Mutating a nanobody against a bacterial integrase SAM-like N-terminal domain

The target is a bacterial integrase SAM-like N-terminal domain-containing protein.

Target sequence: MNEQKQLSEVIDLWKIDKKQYVKKSSFSAYTLLIENHLLPNFGNKIAIEEADVQNFVFQKLETGLSHKTIKDILIVLKMILKFGAKNKWLQYTPFDIQFPTEREKHTIEVLTKSDQKK

Starting nanobody, numbered sequentially rather than by an antibody scheme: QVQLVESGGGLVQAGGSLRLACIASGRTFSIDITAWFRQAPGKEREFVAAIYSIVDSTYYGESVKGRFTISRDNAKNTVYLQMNRLKPEDTAVYFCAASEEDTLEYDSPSKYKFWGQGTQVTVSS

Every structure and outcome here is a computed prediction, with no laboratory measurement behind it.

The first trial puts valine in place of Ile54, in the binder's CDR2, and the prediction is a neutral change. Isoleucine rests against the target's Lys78. Valine keeps that contact and also touches the target's Phe95. Both side chains are branched and nonpolar, so either can plausibly lie along the hydrocarbon stem of a lysine. The starting design remains the reference, the best design so far, on which each trial is built and against which it is judged.

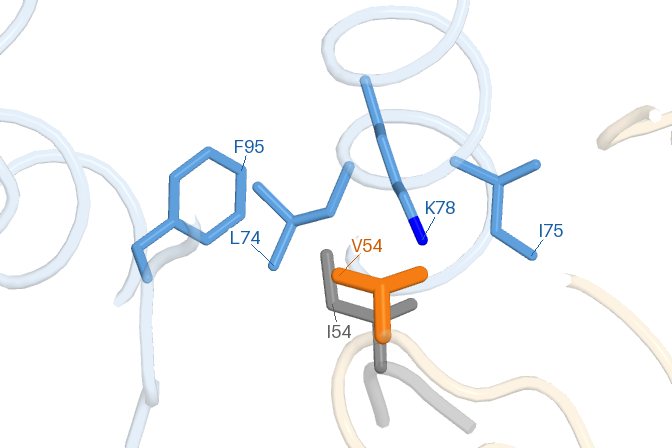
Valine in place of Ile54 near the target's Leu74, Ile75, Lys78 and Phe95, with the old side chain in gray, the new one in orange and target residues in blue. Here and below, any dashes link polar atoms that lie close in one sampled model; a bond that most other predictions lack is treated as absent in the text.

The second trial places alanine in CDR2 instead of Ser57, and predicted affinity for the target improves. Both residues sit against the target's Lys71, so the contacts alone do not explain the gain. Serine makes no hydrogen bond to the target here, and removing its hydroxyl may spare the cost of drawing a polar group out of water. Ala57 becomes part of the reference.

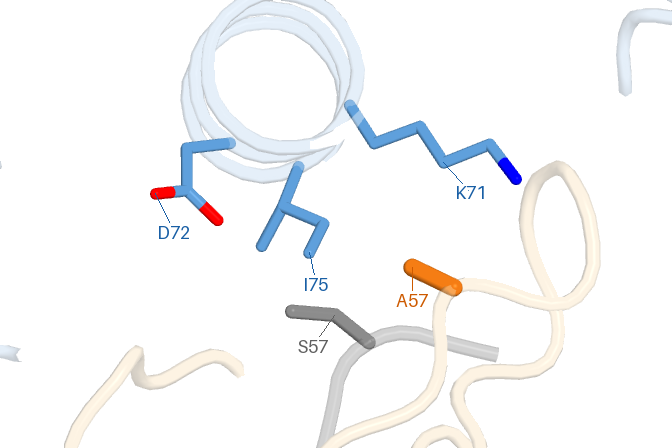
Alanine in place of Ser57, shown with the target's Lys71, Asp72 and Ile75.

With threonine in place of Leu104 in CDR3, the third trial's variant is severely impaired in predicted binding. Leucine nestles against the target's Tyr30 and Ile75, and its backbone forms a hydrogen bond with Tyr30. The threonine variant cannot be placed on the target with confidence, so there are no new contacts to read. A shorter, more polar side chain probably fails to fill this hydrophobic site. Leu104 stays.

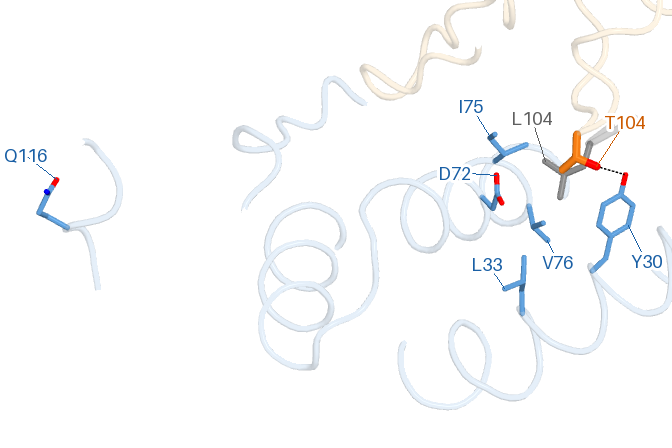
Threonine in place of Leu104, with target residues including Tyr30, Leu33, Ile75 and Val76.

The fourth trial returns to valine in place of Ile54, now alongside Ala57, and binding is expected to stay about the same. Valine preserves isoleucine's contact with the target's Lys78, and this time its additional neighbor is Ile75. The extra contact differs between the two valine models and brings no clear benefit in either, a reason to be cautious about any single modelled contact. The reference keeps isoleucine.

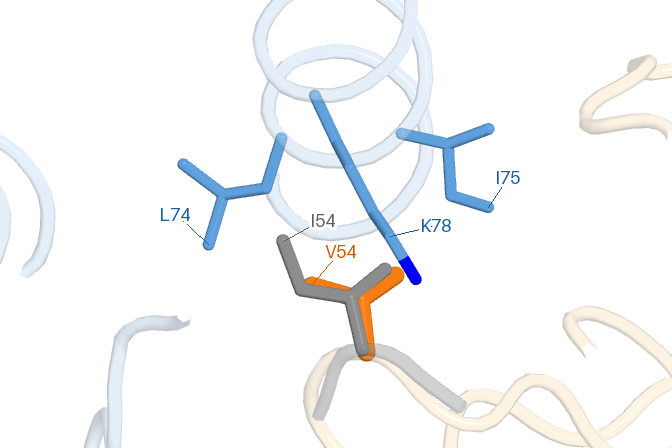
Valine in place of Ile54, beside the target's Leu74, Ile75 and Lys78.

Histidine in place of Tyr52, in CDR2, is the fifth trial, and it probably makes a better binder. The smaller ring leans on the target's Ile75 just as tyrosine does. The differences appear in CDR3, where the binder's Asp102 now touches Ile75, Leu104 touches the target's Asp72, and Thr103 loses its hydrogen bond to the target's Tyr30. The gain may come from this resettling of the neighboring loop more than from the ring itself. His52 is carried forward.

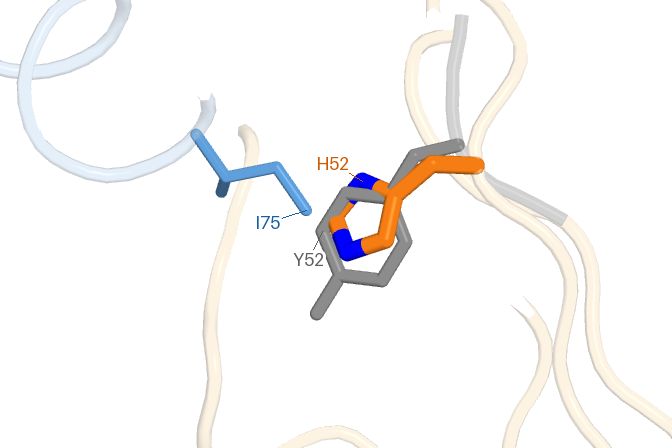
Histidine in place of Tyr52, next to the target's Ile75.

The sixth trial combines aspartate in place of Ile54 with glutamine in place of Val55, both in CDR2, and predicted affinity is reduced. Asp54 stays against the target's Lys78 and adds a salt bridge to it. Gln55 gives up valine's packing and backbone hydrogen bond with the target's Lys71, reaching instead to Leu74 and Ile97 and hydrogen bonding to the backbone of Phe95. In CDR3, Asp102 trades its contact with the target's Ile75 for a salt bridge to Lys82.

New polar contacts evidently do not guarantee a better design. Losing the hold on Lys71 or putting a charge among nonpolar groups could each be costly, but the two mutations cannot be judged separately here. Neither is kept.

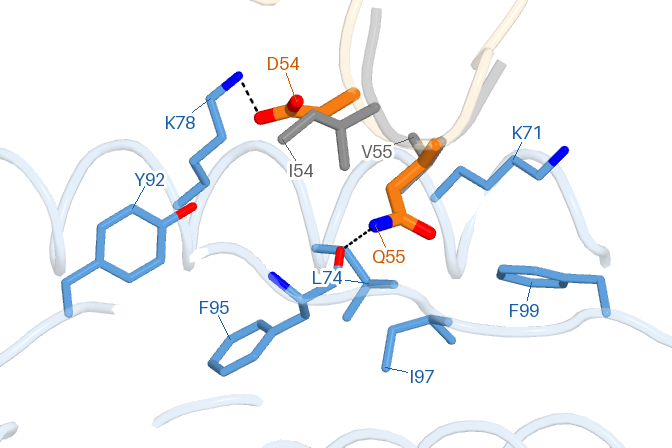
Aspartate in place of Ile54 and glutamine in place of Val55, with target residues including Lys71, Leu74, Lys78, Phe95 and Ile97.

In the seventh trial, leucine in place of Asp56 in CDR2 gives a variant with impaired predicted binding. Each residue only grazes the target's Lys71, so direct contacts offer little explanation. Aspartate may help through longer-range attraction to this lysine-rich surface, or by supporting the shape of the loop. The reference retains Asp56.

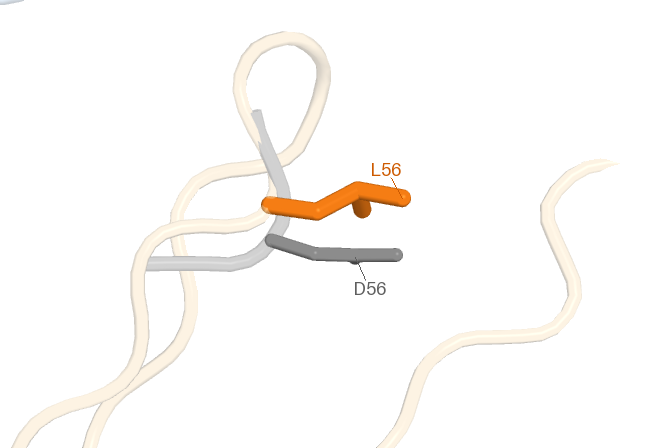
Leucine in place of Asp56, with no target residue near enough to be drawn.

If valine is introduced in place of Ser108 in CDR3, as in the eighth trial, modelled binding stays about the same. Serine just brushes the target's Lys23, and valine has no consistent contact with the target. The position seems too peripheral for a nonpolar side chain to find anything to pack against, and the mutation is set aside.

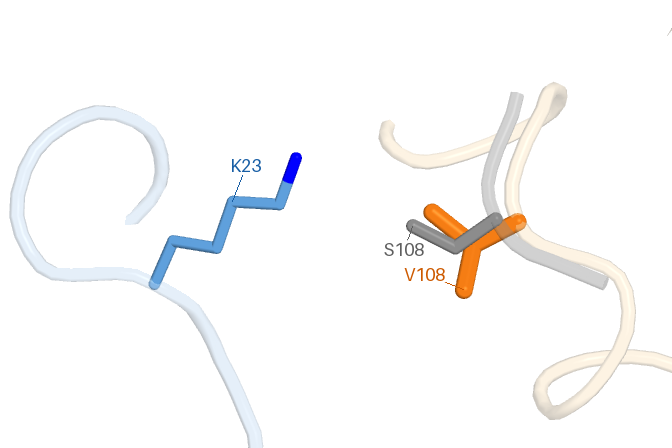
Valine in place of Ser108, shown with the target's Lys23.

The ninth trial puts tryptophan in place of Asp102 in CDR3, and the result is probably a much worse binder. Aspartate fits against the target's Ile75, Lys78 and Met79 and forms a salt bridge with Lys78. With tryptophan, the prediction finds no reliable arrangement of the complex. Nearby nonpolar residues might seem to invite a large ring, but this one removes the charge pairing and is likely too bulky for the space. Asp102 stays.

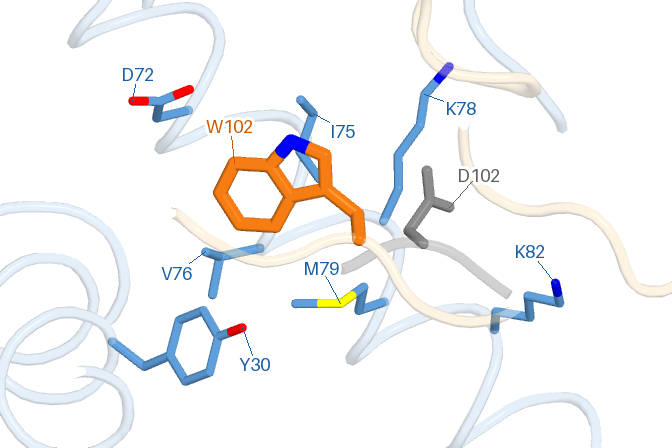
Tryptophan in place of Asp102, with target residues including Ile75, Lys78, Met79 and Lys82.

Predicted affinity falls in the tenth trial, with aspartate in place of Glu105 in CDR3. Glutamate lies against the target's Val22, Lys23 and Ser26, hydrogen bonding to Ser26 and to the backbone of Lys23. Aspartate keeps most of this but loses the backbone bond and the packing against Ser26. The binder's Thr103 regains its bond to the target's Tyr30, without making up the difference. Since the charge is unchanged, the likely problem is reach: aspartate is one methylene shorter. Glu105 is retained.

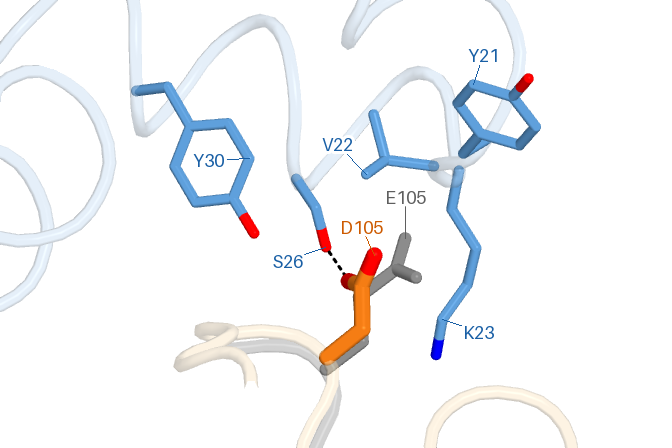
Aspartate in place of Glu105, near the target's Tyr21, Val22, Lys23, Ser26 and Tyr30.

The eleventh trial has alanine in place of Val55 in CDR2, and this variant's predicted binding is improved. Alanine keeps both the packing and the backbone hydrogen bond with the target's Lys71, and it also touches Phe99. The binder's Ile54 gains contact with the target's Leu74, while Asp102 exchanges its contact with Ile75 for a salt bridge to Lys82. A smaller side chain making more contacts suggests that the loop can now settle closer to the target. Ala55 joins the reference.

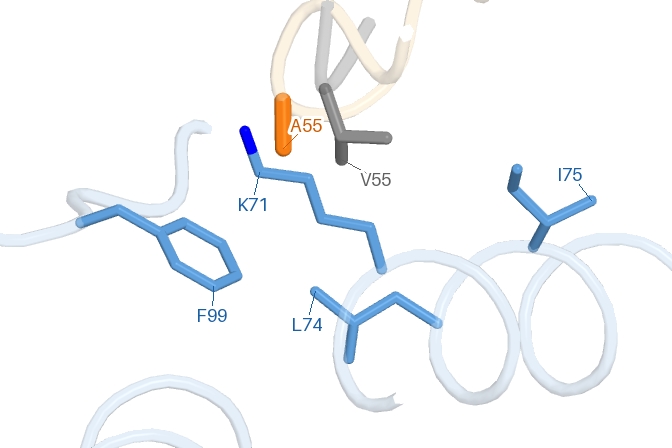
Alanine in place of Val55, among the target's Lys71, Leu74, Ile75 and Phe99.

If glutamate replaces Asp56 in CDR2 and lysine replaces Glu105 in CDR3, as in the twelfth trial, binding is expected to weaken sharply. In the reference, Asp56 hardly reaches the target's Lys71, whereas Glu105 is hydrogen bonded to the target's Ser26 and the backbone of Lys23. The double mutant has no dependable modelled position on the target. Reversing the charge next to Lys23 is the more obvious suspect, but position 56 has also proved sensitive, and neither mutation is tested alone. Both are dropped.

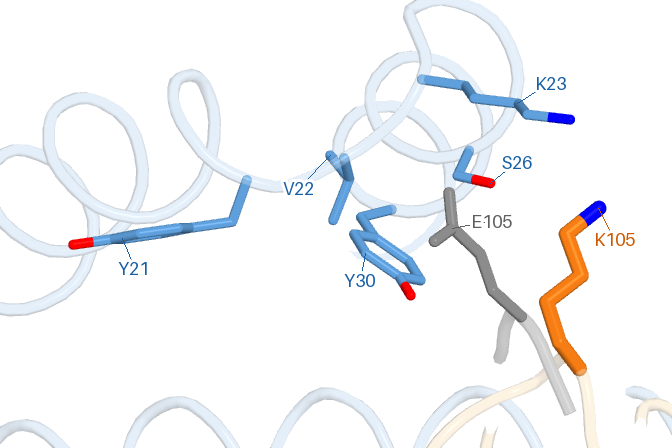
Lysine in place of Glu105, with the target's Tyr21, Val22, Lys23, Ser26 and Tyr30.

The thirteenth trial puts tyrosine back in place of His52 in CDR2 and aspartate in place of Glu100 in CDR3, probably giving a better binder. Either ring at position 52 rests on the target's Ile75, and either acid at position 100 only skims Lys82. The binder's Leu104 shifts from the target's Asp72 to the nonpolar Val76, and Asp102 loses its salt bridge to Lys82.

These small shifts do not clearly account for the gain. Histidine was preferred earlier, so Asp100 may be responsible, or the best ring may depend on the surrounding residues. The two mutations enter the reference together.

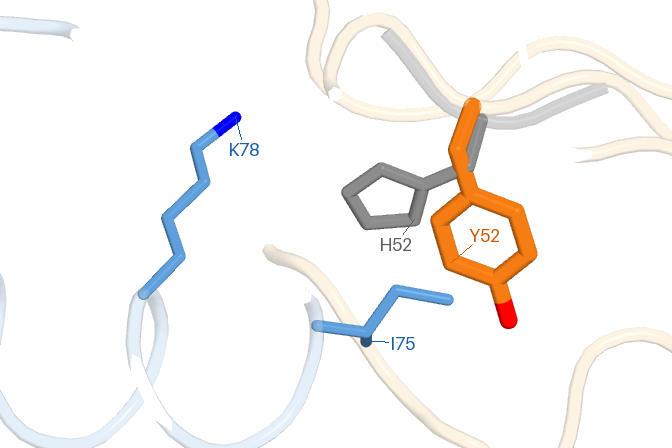
Tyrosine in place of His52, near the target's Ile75 and Lys78.

After glutamate is put in place of Ile54 in the fourteenth trial, predicted affinity is greatly reduced. This CDR2 position touches the target's Leu74, Ile75 and Lys78 both before and after, but glutamate forms no salt bridge with the lysine. The binder's Ala55 loses the target's Phe99, while Leu104 regains Asp72. The likely cost is a charge pressed against a hydrophobic patch, which also fits the earlier setback with the pair containing Asp54. Isoleucine stays.

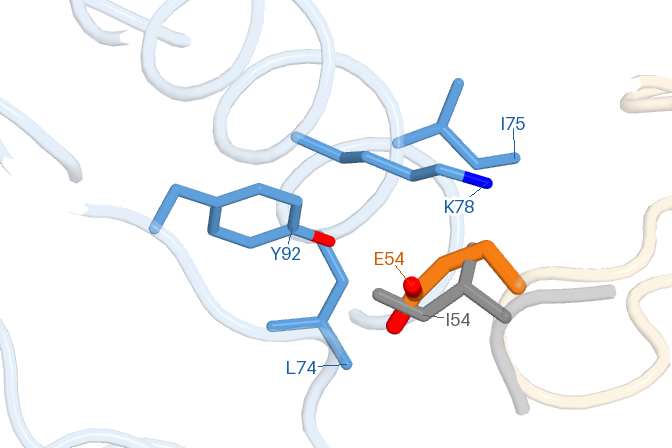
Glutamate in place of Ile54, beside the target's Leu74, Ile75, Lys78 and Tyr92.

With arginine in place of Tyr106 in CDR3, the fifteenth trial's variant is improved in predicted binding. Tyrosine has no stable contact with the target, whereas arginine forms a salt bridge with the target's Asp72, although it also comes near the positively charged Lys68. The binder's Tyr59 gains a hydrogen bond to the backbone of Lys68, Asp102 touches Ile75 again, and Leu104 touches Asp72. The new charge pair and closer fit appear to outweigh any repulsion. Arg106 is carried forward.

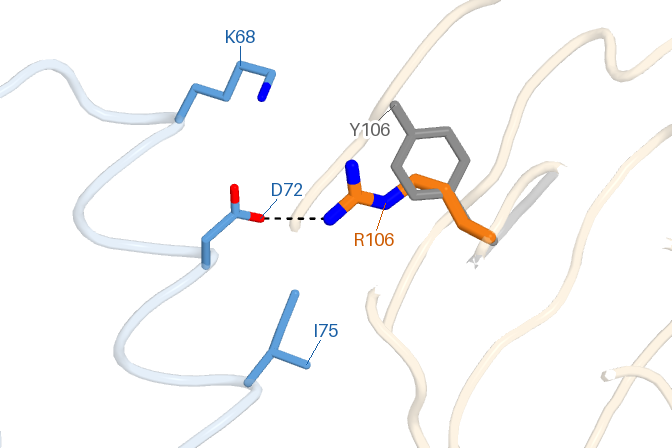
Arginine in place of Tyr106, with the target's Lys68, Asp72 and Ile75.

If leucine takes the place of Ile54, as in the sixteenth trial, binding is predicted to stay about the same. It covers the same target residues, Leu74, Ile75 and Lys78, though the binder's Tyr59 loses contact with Ile75. As with valine, nonpolar character seems to matter more than exact shape at this CDR2 position. The reference keeps Ile54.

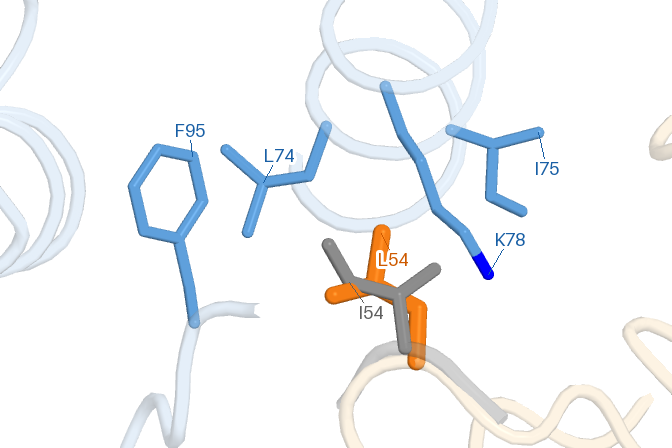
Leucine in place of Ile54, near the target's Leu74, Ile75, Lys78 and Phe95.

The best design overall is the one from the fifteenth trial. It differs from the start by alanine in place of Val55 and of Ser57, aspartate in place of Glu100, and arginine in place of Tyr106. It is predicted to bind far better than the starting nanobody, and its interface is modelled with confidence.

Final sequence: QVQLVESGGGLVQAGGSLRLACIASGRTFSIDITAWFRQAPGKEREFVAAIYSIADATYYGESVKGRFTISRDNAKNTVYLQMNRLKPEDTAVYFCAASDEDTLERDSPSKYKFWGQGTQVTVSS

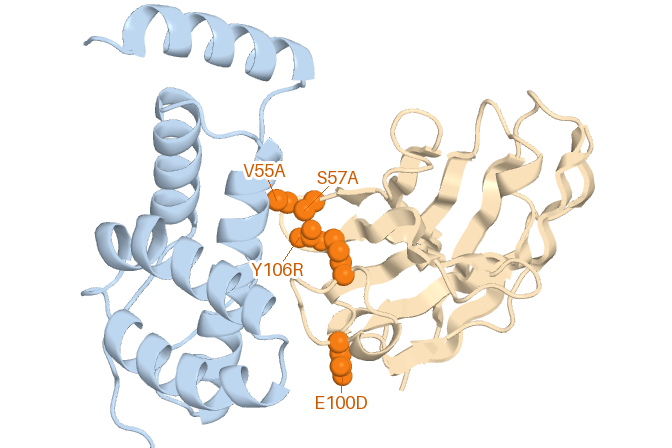
The whole final complex, with the target in pale blue, the binder in pale orange and the side chains that differ from the start as orange spheres.

For this target, the predictions favor nonpolar packing around its Ile75, flanked by well-placed charges. The binder's Leu104 covers the target's Tyr30, Ile75 and Val76, while a ring at position 52 and an aliphatic residue at 54 meet Ile75 from CDR2. Isoleucine, valine and leucine serve about equally at 54. Beside the target's Lys71, alanine is favored at both 55 and 57, with aspartate retained at 56.

Among the polar positions, the predictions favor the binder's Asp102 facing the target's Lys78, Glu105 for its reach to Ser26 and the Lys23 backbone, and Arg106 paired with Asp72. The binder's Asp32 forms salt bridges with the target's Lys78 and Lys82, and Tyr59 hydrogen bonds to Asp72, though neither binder residue is tested by mutation. The changes to avoid are an acid at 54, leucine at 56, a bulky ring at 102, a small polar residue at 104, and a shorter or, probably, positively charged side chain at 105.